Student: What is the starting design, and how does it sit on its target?

The target is an Lcl C-terminal domain-containing protein from Leptospira: MKWGRVFLPWFFLGVLSVNAYTGPFTNIGDGTVLDQKSGLVWQRCASGQGSAGDSYTDCSVGAANAVAWTAALAYCNSLNLGGGGWRLPSVKELVSLVDYSKTASPFINQTFFPNAADSYWTSTTHPSGSYKFQAYQVIFTSGTYDTFDKATSAVRVRCVR

The starting design is a 63-residue minibinder: DELEKRLLTMAQEYAALFQEYGLDDEDFPDVPKDGEITYEQFMDVKDRFLDAIEDSDDDDDDQ

A model of the two together, with the target as the first chain:
């Protein structure tokens, strides 16, 4: 062991050892993940990623679809993955997956949401009337969120139910 | 330390956006310009910002 560095989270720095993380999650095994805290069920792999043939193991099959906002809404509303009832999440719901306790990108639990970098649409429209052509996206690469033009086919999709 | 710096930067950005959007900033939490923010303070800032955004979106259909 050449780690001279002790694992002394040293307790007295409770902020350092805190628990400000997401979940707990349950991988259902059918391509969905239960967030036990909220009761929400999430798509494990983003639209375009993963395969039933691989039990959605690491979301490496395929590539995430980058779509316009209206296509994201339609995709989630029509999704049948372990059943129906899917929708595009609100910004608050999708931000609940941001793991602010991580120190490295992407800021999401990669055990339960593998291959989940980049930006994802929410159903939440920009609050200013002058900018209603924009909707919020969550950016797991940086753990932030901002708005983006609804018409631009550049943002990924992860549905919730 | 790195976590706290990132959280402070994000909280400051949310406070600036809150004001830019013309939302009511009387109830918005104070965000330090320098120093540190606790995780709990950040989560309060985040939740209030997100609530305000979603409240604005929800009201549009009934008006």
């Amino acid at each position: 062991m050449k780690w001279g560095r002790v694992f002394l989270p040293w307790f007295f720095l409770g902020v350092l050892s805190v628990n400000a993380y997401t979940g707990p999650f349950t991988n259902i095994g059918d391509g969905t993940v239960l967030d036990q805290k909220s009761g929400l069920v999430w798509q494990r792999c983003a639209s375009g990623q993963g395969s039933a043939g691989d039990s959605y193991t690491d979301c490496s099959v395929g590539a995430a679809n980058a779509v316009a906002w209206t296509a994201a809404l339609a995709y989630c509303n029509s999704l049948n993955l372990g059943g129906g009832g899917w929708r595009l999440p609100s910004v608050k719901e999708l931000v609940s997956l941001v793991d602010y306790s991580k120190t490295a990108s992407p800021f999401i639990n990669q055990t339960f949401f593998p291959n989940a970098a980049d930006s994802y649409w929410t159903s939440t429209t920009h609050p200013s009337g002058s900018y209603k052509f924009q909707a919020y996206q969550v950016i797991f690469t940086s753990g932030t969120y901002d708005t983006f033009d609804k018409a631009t086919s550049a943002v990924r999709v992860r549905c919730v139910r | 330390d790195e976590l706290e710096k990132r959280l402070l930067t994000m909280a400051q950005e949310y406070a600036a956006l809150f004001q830019e959007y013309g939302l009511d900033d009387e109830d918005f939490p104070d965000v330090p310009k320098d120093g540190e923010i606790t995780y709990e303070q950040f989560m309060d800032v985040k939740d209030r910002f997100l609530d305000a955004i979603e409240d604005s979106d929800d009201d549009d259909d009934d008006q």

Tutor: Two helices form its binding face. On the first, Leu7 and Met10 lie against target Tyr100, and Tyr21 reaches target Pro127 and Tyr136. On the second, Leu50 nestles among target Val91, Lys92, Val95 and Tyr145, while Glu54 hydrogen-bonds nearby. All structures and binding changes here come from a computer model's assessment of predicted interfaces, not from measurement.

Student: What does p.Leu3Gln + p.Leu17Lys + p.Ile53Val do to the binder?

Tutor: Leu3 touches target Ser101, Leu17 has no lasting contact, and Ile53 meets target Pro127 and Tyr136. Predicted binding is stronger, making this the parent sequence, which later variants build on and are compared with. Gln3 hydrogen-bonds to the target Tyr100 backbone as Arg6 lets go of it, Lys17 pairs with target Asp146, and Val53 keeps the packing. The new polar contacts may explain the gain.

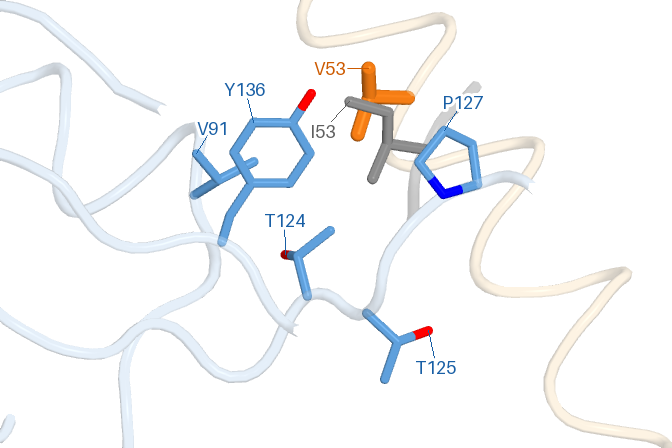
Binder p.Ile53Val near target Pro127 and Tyr136, with the old side chain gray, the new one orange and target residues blue. Each close-up shows one of several predicted models, with close polar atoms joined by dashes; some don't hold up in repeat predictions, and the text doesn't count them.

Student: And p.Lys17Asn + p.Phe49Leu + p.Asp60Asn + p.Asp61Ser?

Tutor: Lys17 pairs with target Asp146, Phe49 contacts target Tyr136 and Tyr145, Asp61 hydrogen-bonds to target Thr125, and Asp60 is free. Predicted binding is far weaker, with no reliable placement of the binder. Asparagine cannot form a salt bridge, which is one possible cause.

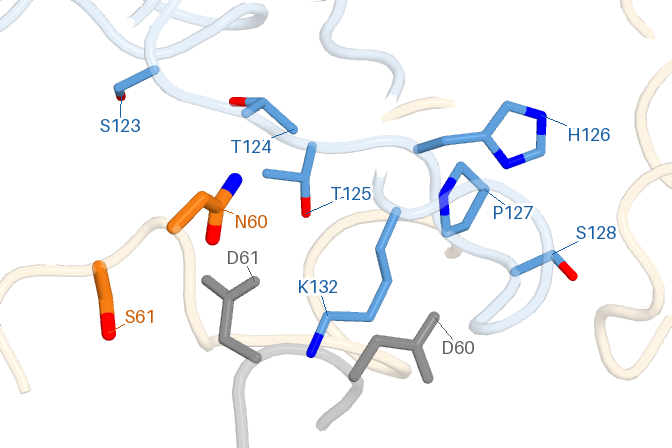
Binder p.Asp60Asn + p.Asp61Ser, laid onto the parent's pose near target Thr125 and Lys132.

Student: What about p.Arg6Ser + p.Leu50Thr?

Tutor: Arg6 reaches target Phe107 and the Ser142 backbone, while Leu50 fills the patch around target Val91 and Val95. The model predicts much weaker binding and cannot settle on a pose. Serine lacks arginine's reach, and threonine probably covers that greasy patch poorly.

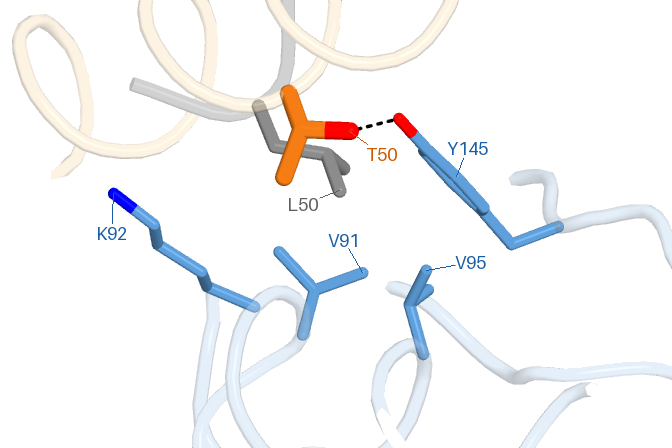
Binder p.Leu50Thr among target Val91, Lys92, Val95 and Tyr145.

Student: How does p.Glu4Asn + p.Tyr39Phe + p.Asp58Ala fare?

Tutor: Only Tyr39 has steady contacts, touching target Ala20 and Tyr100 and hydrogen-bonding to the Ala20 backbone. Predicted binding strengthens, and all three edits carry forward. The pose shifts, with Phe39 against the target's Tyr21 and Tyr100. The new fit or the loss of negative charge could be responsible.

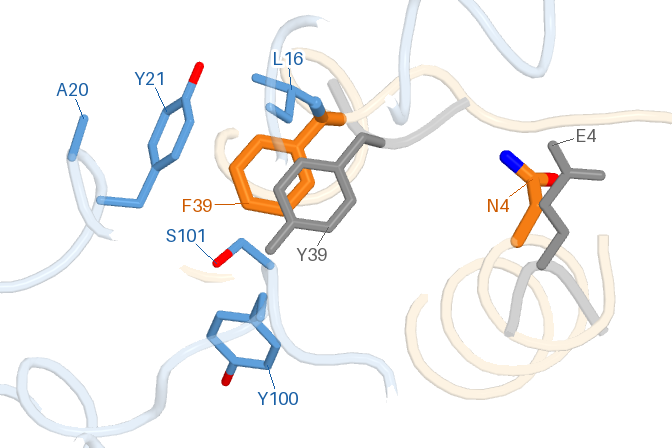
Binder p.Tyr39Phe + p.Glu4Asn with target Ala20, Tyr21 and Tyr100.

Student: What happens with p.Thr9Ala + p.Met10Ile + p.Ser56Ala?

Tutor: Thr9 is free, Met10 spans target Tyr100 and Thr144, and Ser56 touches target Pro127. Binding is predicted to be weaker. Ala56 keeps its contact, but Ile10 reaches only Thr144, and binder Glu13 comes near the like-charged target Asp146. Lost packing and repulsion may both contribute.

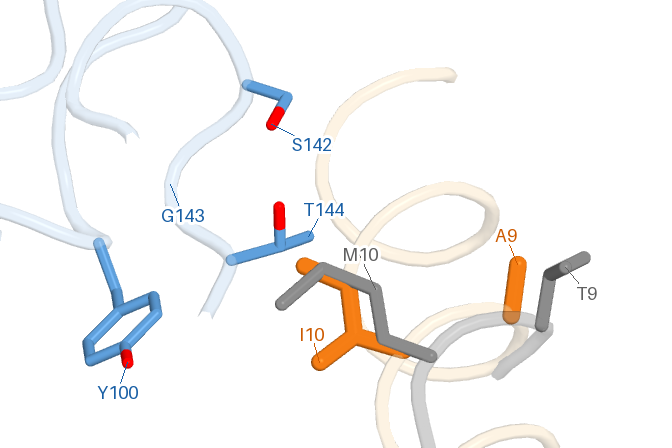
Binder p.Met10Ile + p.Thr9Ala near target Tyr100 and Thr144.

Student: And p.Met10Ile + p.Asp27Asn?

Tutor: Met10 has those same partners, and Asp27, in the loop, has none. Predicted binding is much weaker. Ile10 again misses target Tyr100, while Asn27 stays clear of the target. Shorter, branched isoleucine may fit poorly in this parent, though that hardly explains so large a drop.

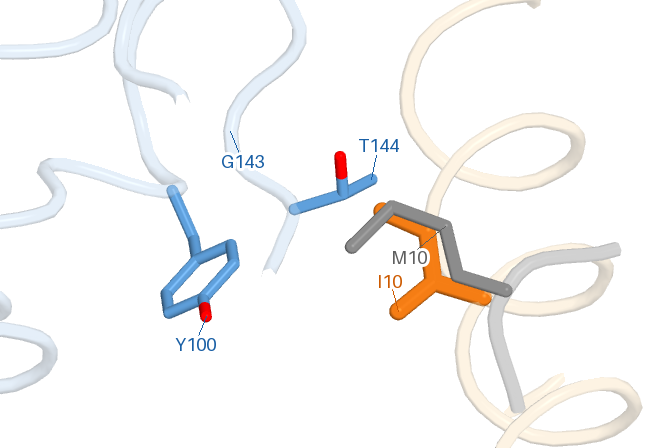
Binder p.Met10Ile beside target Tyr100, Gly143 and Thr144.

Student: What of p.Asp1Trp + p.Asp60Glu + p.Asp62Thr, at the binder's ends?

Tutor: None of these aspartates holds the target steadily. The variant has weaker predicted binding. Yet Glu60 gains a salt bridge to target Lys132, and Arg6 a hydrogen bond to the target Ser142 backbone, so the contacts don't explain the result.

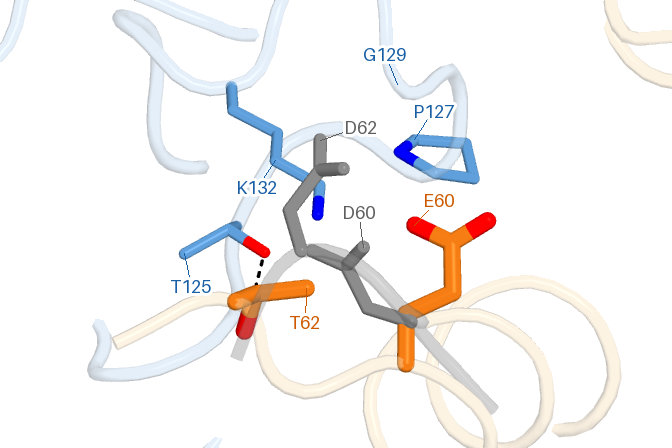
Binder p.Asp60Glu + p.Asp62Thr near target Pro127 and Lys132.

Student: What about p.Met10Tyr + p.Tyr21Phe + p.Asp57Tyr?

Tutor: Met10 lies on target Tyr100 and Thr144. Binder Tyr21 rests on target His126 and Pro127 and hydrogen-bonds to target Tyr136, while Asp57 hydrogen-bonds to target Thr125. Predicted binding falls sharply, leaving no trustworthy pose. Phenylalanine lacks the hydroxyl for the Tyr136 bond, and the new tyrosines may crowd their sites.

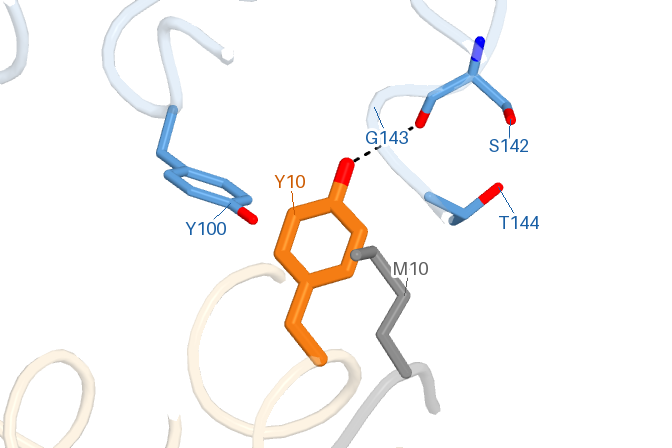
Binder p.Met10Tyr near target Tyr100, Ser142 and Thr144.

Student: How about p.Tyr14Ala + p.Glu26Pro + p.Asp44Ser + p.Ser56Ala?

Tutor: Tyr14 leans on target Tyr145 and hydrogen-bonds to its backbone, Ser56 touches target Pro127, and the others are free. Stronger binding is predicted, so this becomes the parent sequence. Ala14 loses its contacts and Ala56 retains Pro127, leaving the gain unexplained at the interface. Alanine favors helices and proline stiffens loops, so a steadier binder is one possibility.

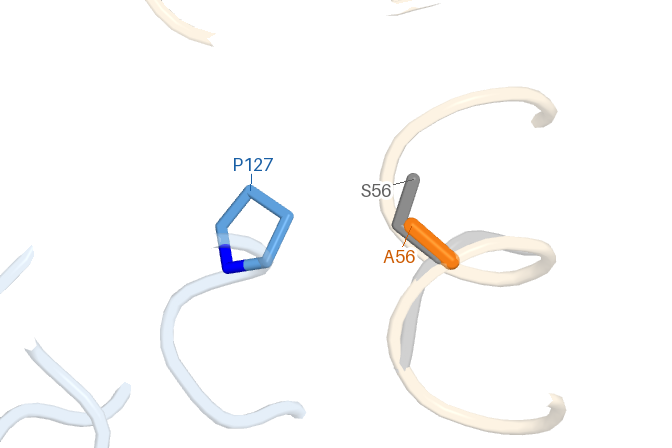
Binder p.Ser56Ala beside target Pro127.

Student: And p.Asp47Asn + p.Phe49Leu?

Tutor: Asp47 grazes target Lys92, and Phe49 rests on target Tyr145. Predicted binding is essentially unchanged, and the parent sequence stays. Asn47 sits more closely against Lys92, while Leu49 only brushes Tyr145. These may offset each other, or neither may matter much.

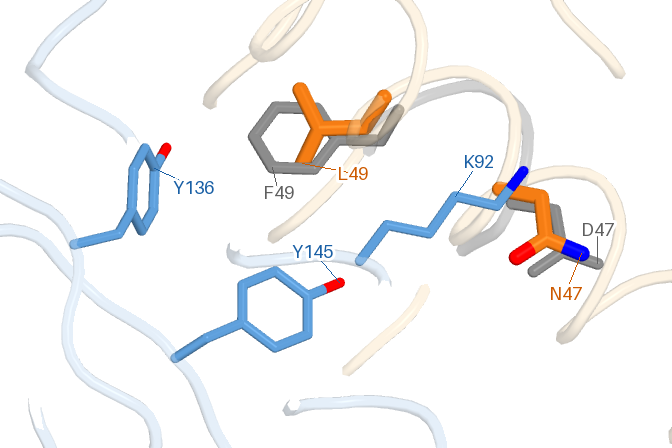
Binder p.Phe49Leu + p.Asp47Asn with target Lys92, Tyr136 and Tyr145.

Student: What does p.Phe49Lys + p.Leu50Gln do?

Tutor: Both old residues touch target Tyr145, and Leu50 also covers target Val91, Lys92 and Val95. Binding is predicted to be far weaker, and no convincing pose emerges. Burying charged and polar groups against a largely nonpolar surface probably costs them water contacts with little in return.

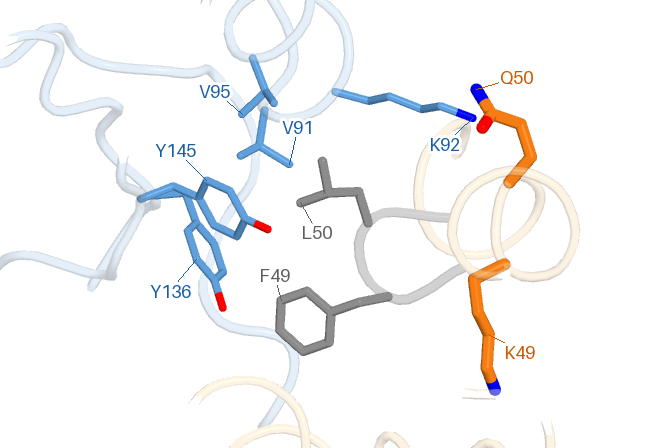
Binder p.Leu50Gln + p.Phe49Lys, laid onto the parent's pose near target Val91, Val95 and Tyr145.

Student: And p.Leu7Asn + p.Leu50Phe?

Tutor: Leu7 sits on target Tyr100, and Leu50 in its usual patch. Predicted binding weakens greatly. Phe50 keeps leucine's partners and Gln3 gains contact with target Ser101, but Phe49 loses target Tyr145 and Asn7 scarcely reaches Tyr100. The larger ring may displace its neighbor, while asparagine gives up hydrophobic packing.

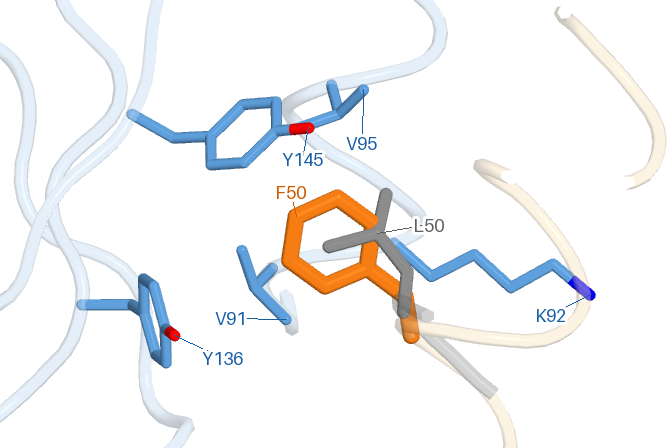
Binder p.Leu50Phe among target Val91, Lys92, Val95 and Tyr145.

Student: What about p.Arg6His + p.Leu23Tyr + p.Leu50Ala + p.Glu54Lys?

Tutor: Arg6 reaches target Phe107 and Ser142, Leu23 grazes target Pro127, and Leu50 fills its patch. Glu54 hydrogen-bonds to target Ser90 and the backbone of Val91 and Lys92. Predicted binding is much weaker, with no dependable pose. Alanine likely leaves a cavity, and lysine cannot accept hydrogen bonds as glutamate does.

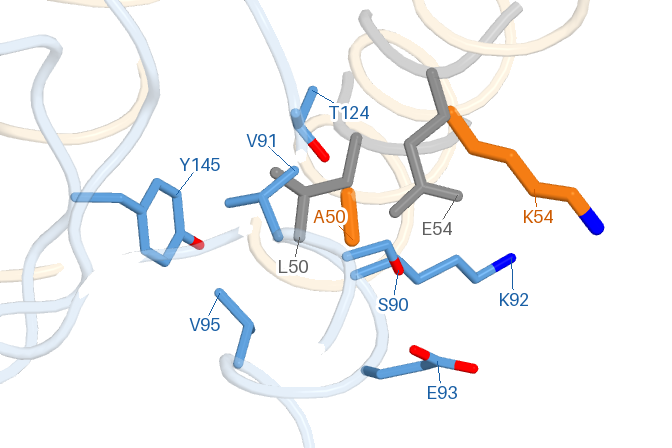
Binder p.Glu54Lys + p.Leu50Ala near target Ser90, Val91, Lys92 and Val95.

Student: How does p.Phe42Trp + p.Glu54Asp + p.Asp60Tyr compare?

Tutor: Phe42 meets target Tyr100, Glu54 holds target Ser90 through Lys92, and Asp60 now pairs with target Lys132. A large loss of binding is predicted. Trp42 keeps its partner, Tyr60 touches Lys132 without a salt bridge, and Asp54 bonds to target Thr124 instead. Aspartate seems too short for glutamate's site, despite sharing its charge.

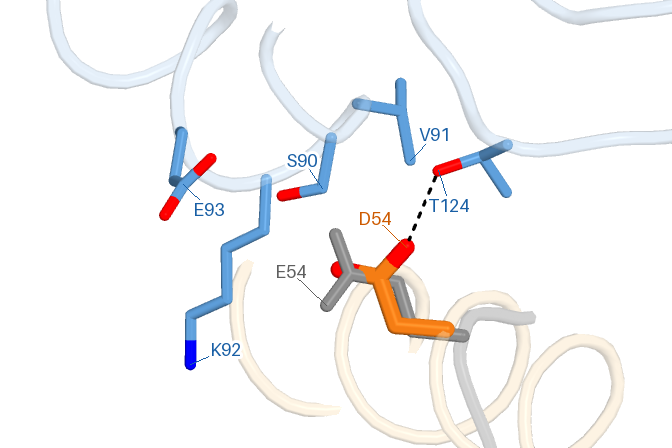
Binder p.Glu54Asp with target Ser90, Val91, Lys92 and Thr124.

Student: And p.Tyr21Glu + p.Asp51Glu + p.Ala56Leu?

Tutor: Binder Tyr21 engages target His126, Pro127 and Tyr136, Asp51 pairs with target Lys92, and Ala56 touches target Pro127. Predicted binding comes out far weaker. Glu21 retains only Pro127, Glu51 loses the salt bridge, and Leu56 still meets Pro127. The missing ring and charge pair are plausible causes.

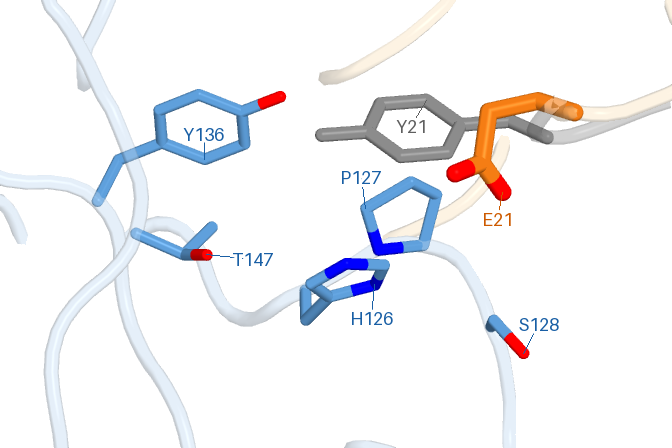
Binder p.Tyr21Glu near target His126, Pro127 and Tyr136.

Student: What happens with p.Met10Ile + p.Asp55Lys?

Tutor: Met10 touches target Tyr100 and Thr144, while Asp55 is free. Predicted binding is stronger, giving a new parent sequence. Ile10 meets target Thr144 and Tyr145, Met43 gains the target's Tyr21, and Lys55 makes no lasting contact. Unlike the earlier Ile10 variants, this one has Ala14, which may leave room near Tyr145. The charge reversal at 55 could also contribute.

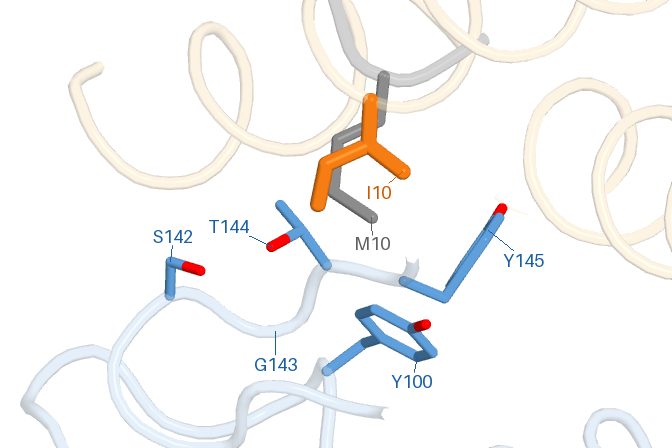
Binder p.Met10Ile with target Tyr100, Thr144 and Tyr145.

Student: What about p.Tyr21Asp + p.Glu54Pro + p.Asp60Tyr?

Tutor: Binder Tyr21 holds target His126, Pro127 and Tyr136, Glu54 holds target Ser90 through Lys92, and Asp60 pairs with target Lys132. Predicted binding is far weaker. Asp21 hydrogen-bonds to His126 and Tyr136, but Pro54 and Tyr60 lose their predecessors' bonds. Ala14 and Lys17 gain contacts, while Ile10 and Leu50 leave target Tyr145 and Met43 leaves the target's Tyr21. Proline may distort the helix and shift the interface.

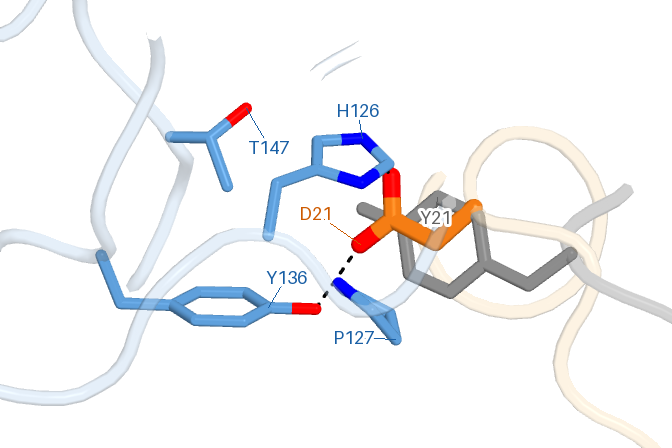
Binder p.Tyr21Asp near target His126, Pro127 and Tyr136.

Student: And p.Gln3Phe + p.Phe39Trp + p.Leu50Ala + p.Asp60Glu?

Tutor: Gln3 hydrogen-bonds to the target backbone from Tyr100 to Lys102, Phe39 touches the target's Tyr21, Leu50 fills its patch, and Asp60 pairs with target Lys132. Much weaker binding is predicted, and the binder's position is uncertain. Phenylalanine cannot make glutamine's bonds, and alanine probably underfills the patch.

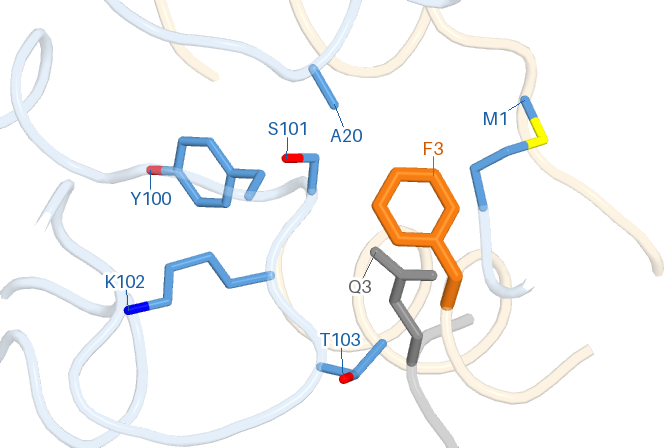
Binder p.Gln3Phe beside target Tyr100, Ser101 and Lys102.

Student: How does p.Phe39Met + p.Glu54His + p.Asp57Tyr fare?

Tutor: Phe39 meets the target's Tyr21, Glu54 holds target Ser90 through Lys92, and Asp57 engages target Thr124, Thr125 and Lys132. Predicted binding is weaker. Met39 moves to target Ala20 and Tyr100, His54 and Tyr57 only skim the target, and Met43, Asp51 and Ala56 lose packing. Removing the two acidic anchors likely loosens the second helix.

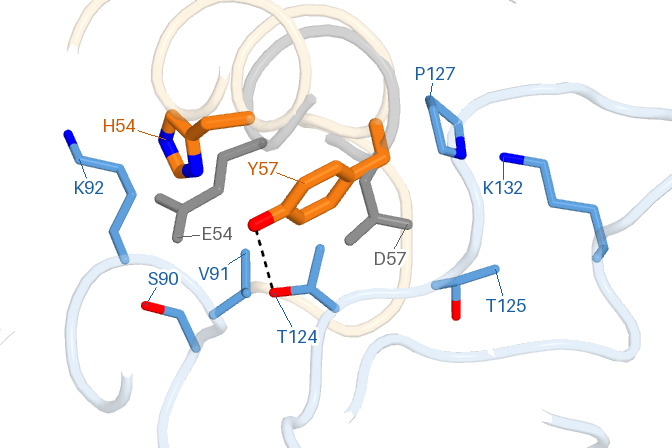
Binder p.Asp57Tyr + p.Glu54His near target Ser90, Lys92, Thr125 and Lys132.

Student: Which design is best overall?

Tutor: The parent sequence that gained p.Met10Ile + p.Asp55Lys, whose predicted binding is far stronger than the starting design's, with a confidently modelled interface: DEQNKRLLTIAQEAAAKFQEYGLDDPDFPDVPKDGEITFEQFMSVKDRFLDAVEKADADDDDQ

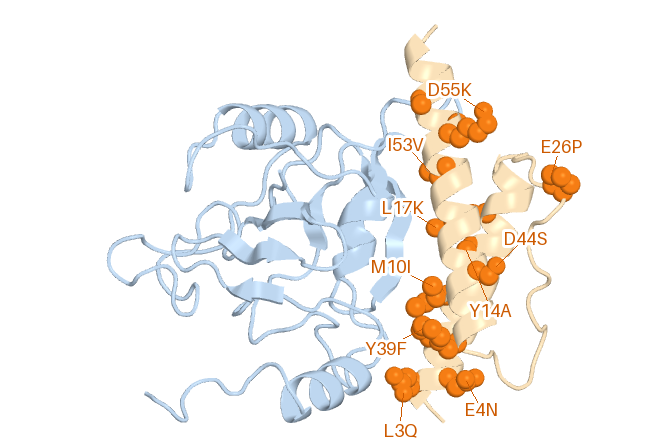
The final complex, with the target pale blue, the binder pale orange and side chains that differ from the start as orange spheres.

Student: So what does this target want from a binder?

Tutor: Edits always came in groups, so single-position preferences are inferences. The predictions favor leucine at binder position 50, against target Val91, Lys92, Val95 and Tyr145, and glutamate at 54, long enough to reach target Ser90 and the adjoining backbone. They also favor tyrosine at 21, offering a ring to target His126 and Pro127 and a hydroxyl to target Tyr136. Every variant replacing one of these has weaker predicted binding.

Around them, the favored binder has hydrophobic Leu7 and Phe42 on target Tyr100, Phe39 on the target's Tyr21, and Phe49 or perhaps leucine by target Tyr145. Ile10 is favored only in a background including Ala14 and Lys55. At the edges, Gln3 bonds to the target backbone, Arg6 covers target Phe107, Lys17 pairs with target Asp146, Asp51 with target Lys92, and Asp57 and Asp60 with target Lys132. The predictions argue against smaller, polar or bulkier residues at 50, proline at 54, and trading the acidic anchors for aromatic rings.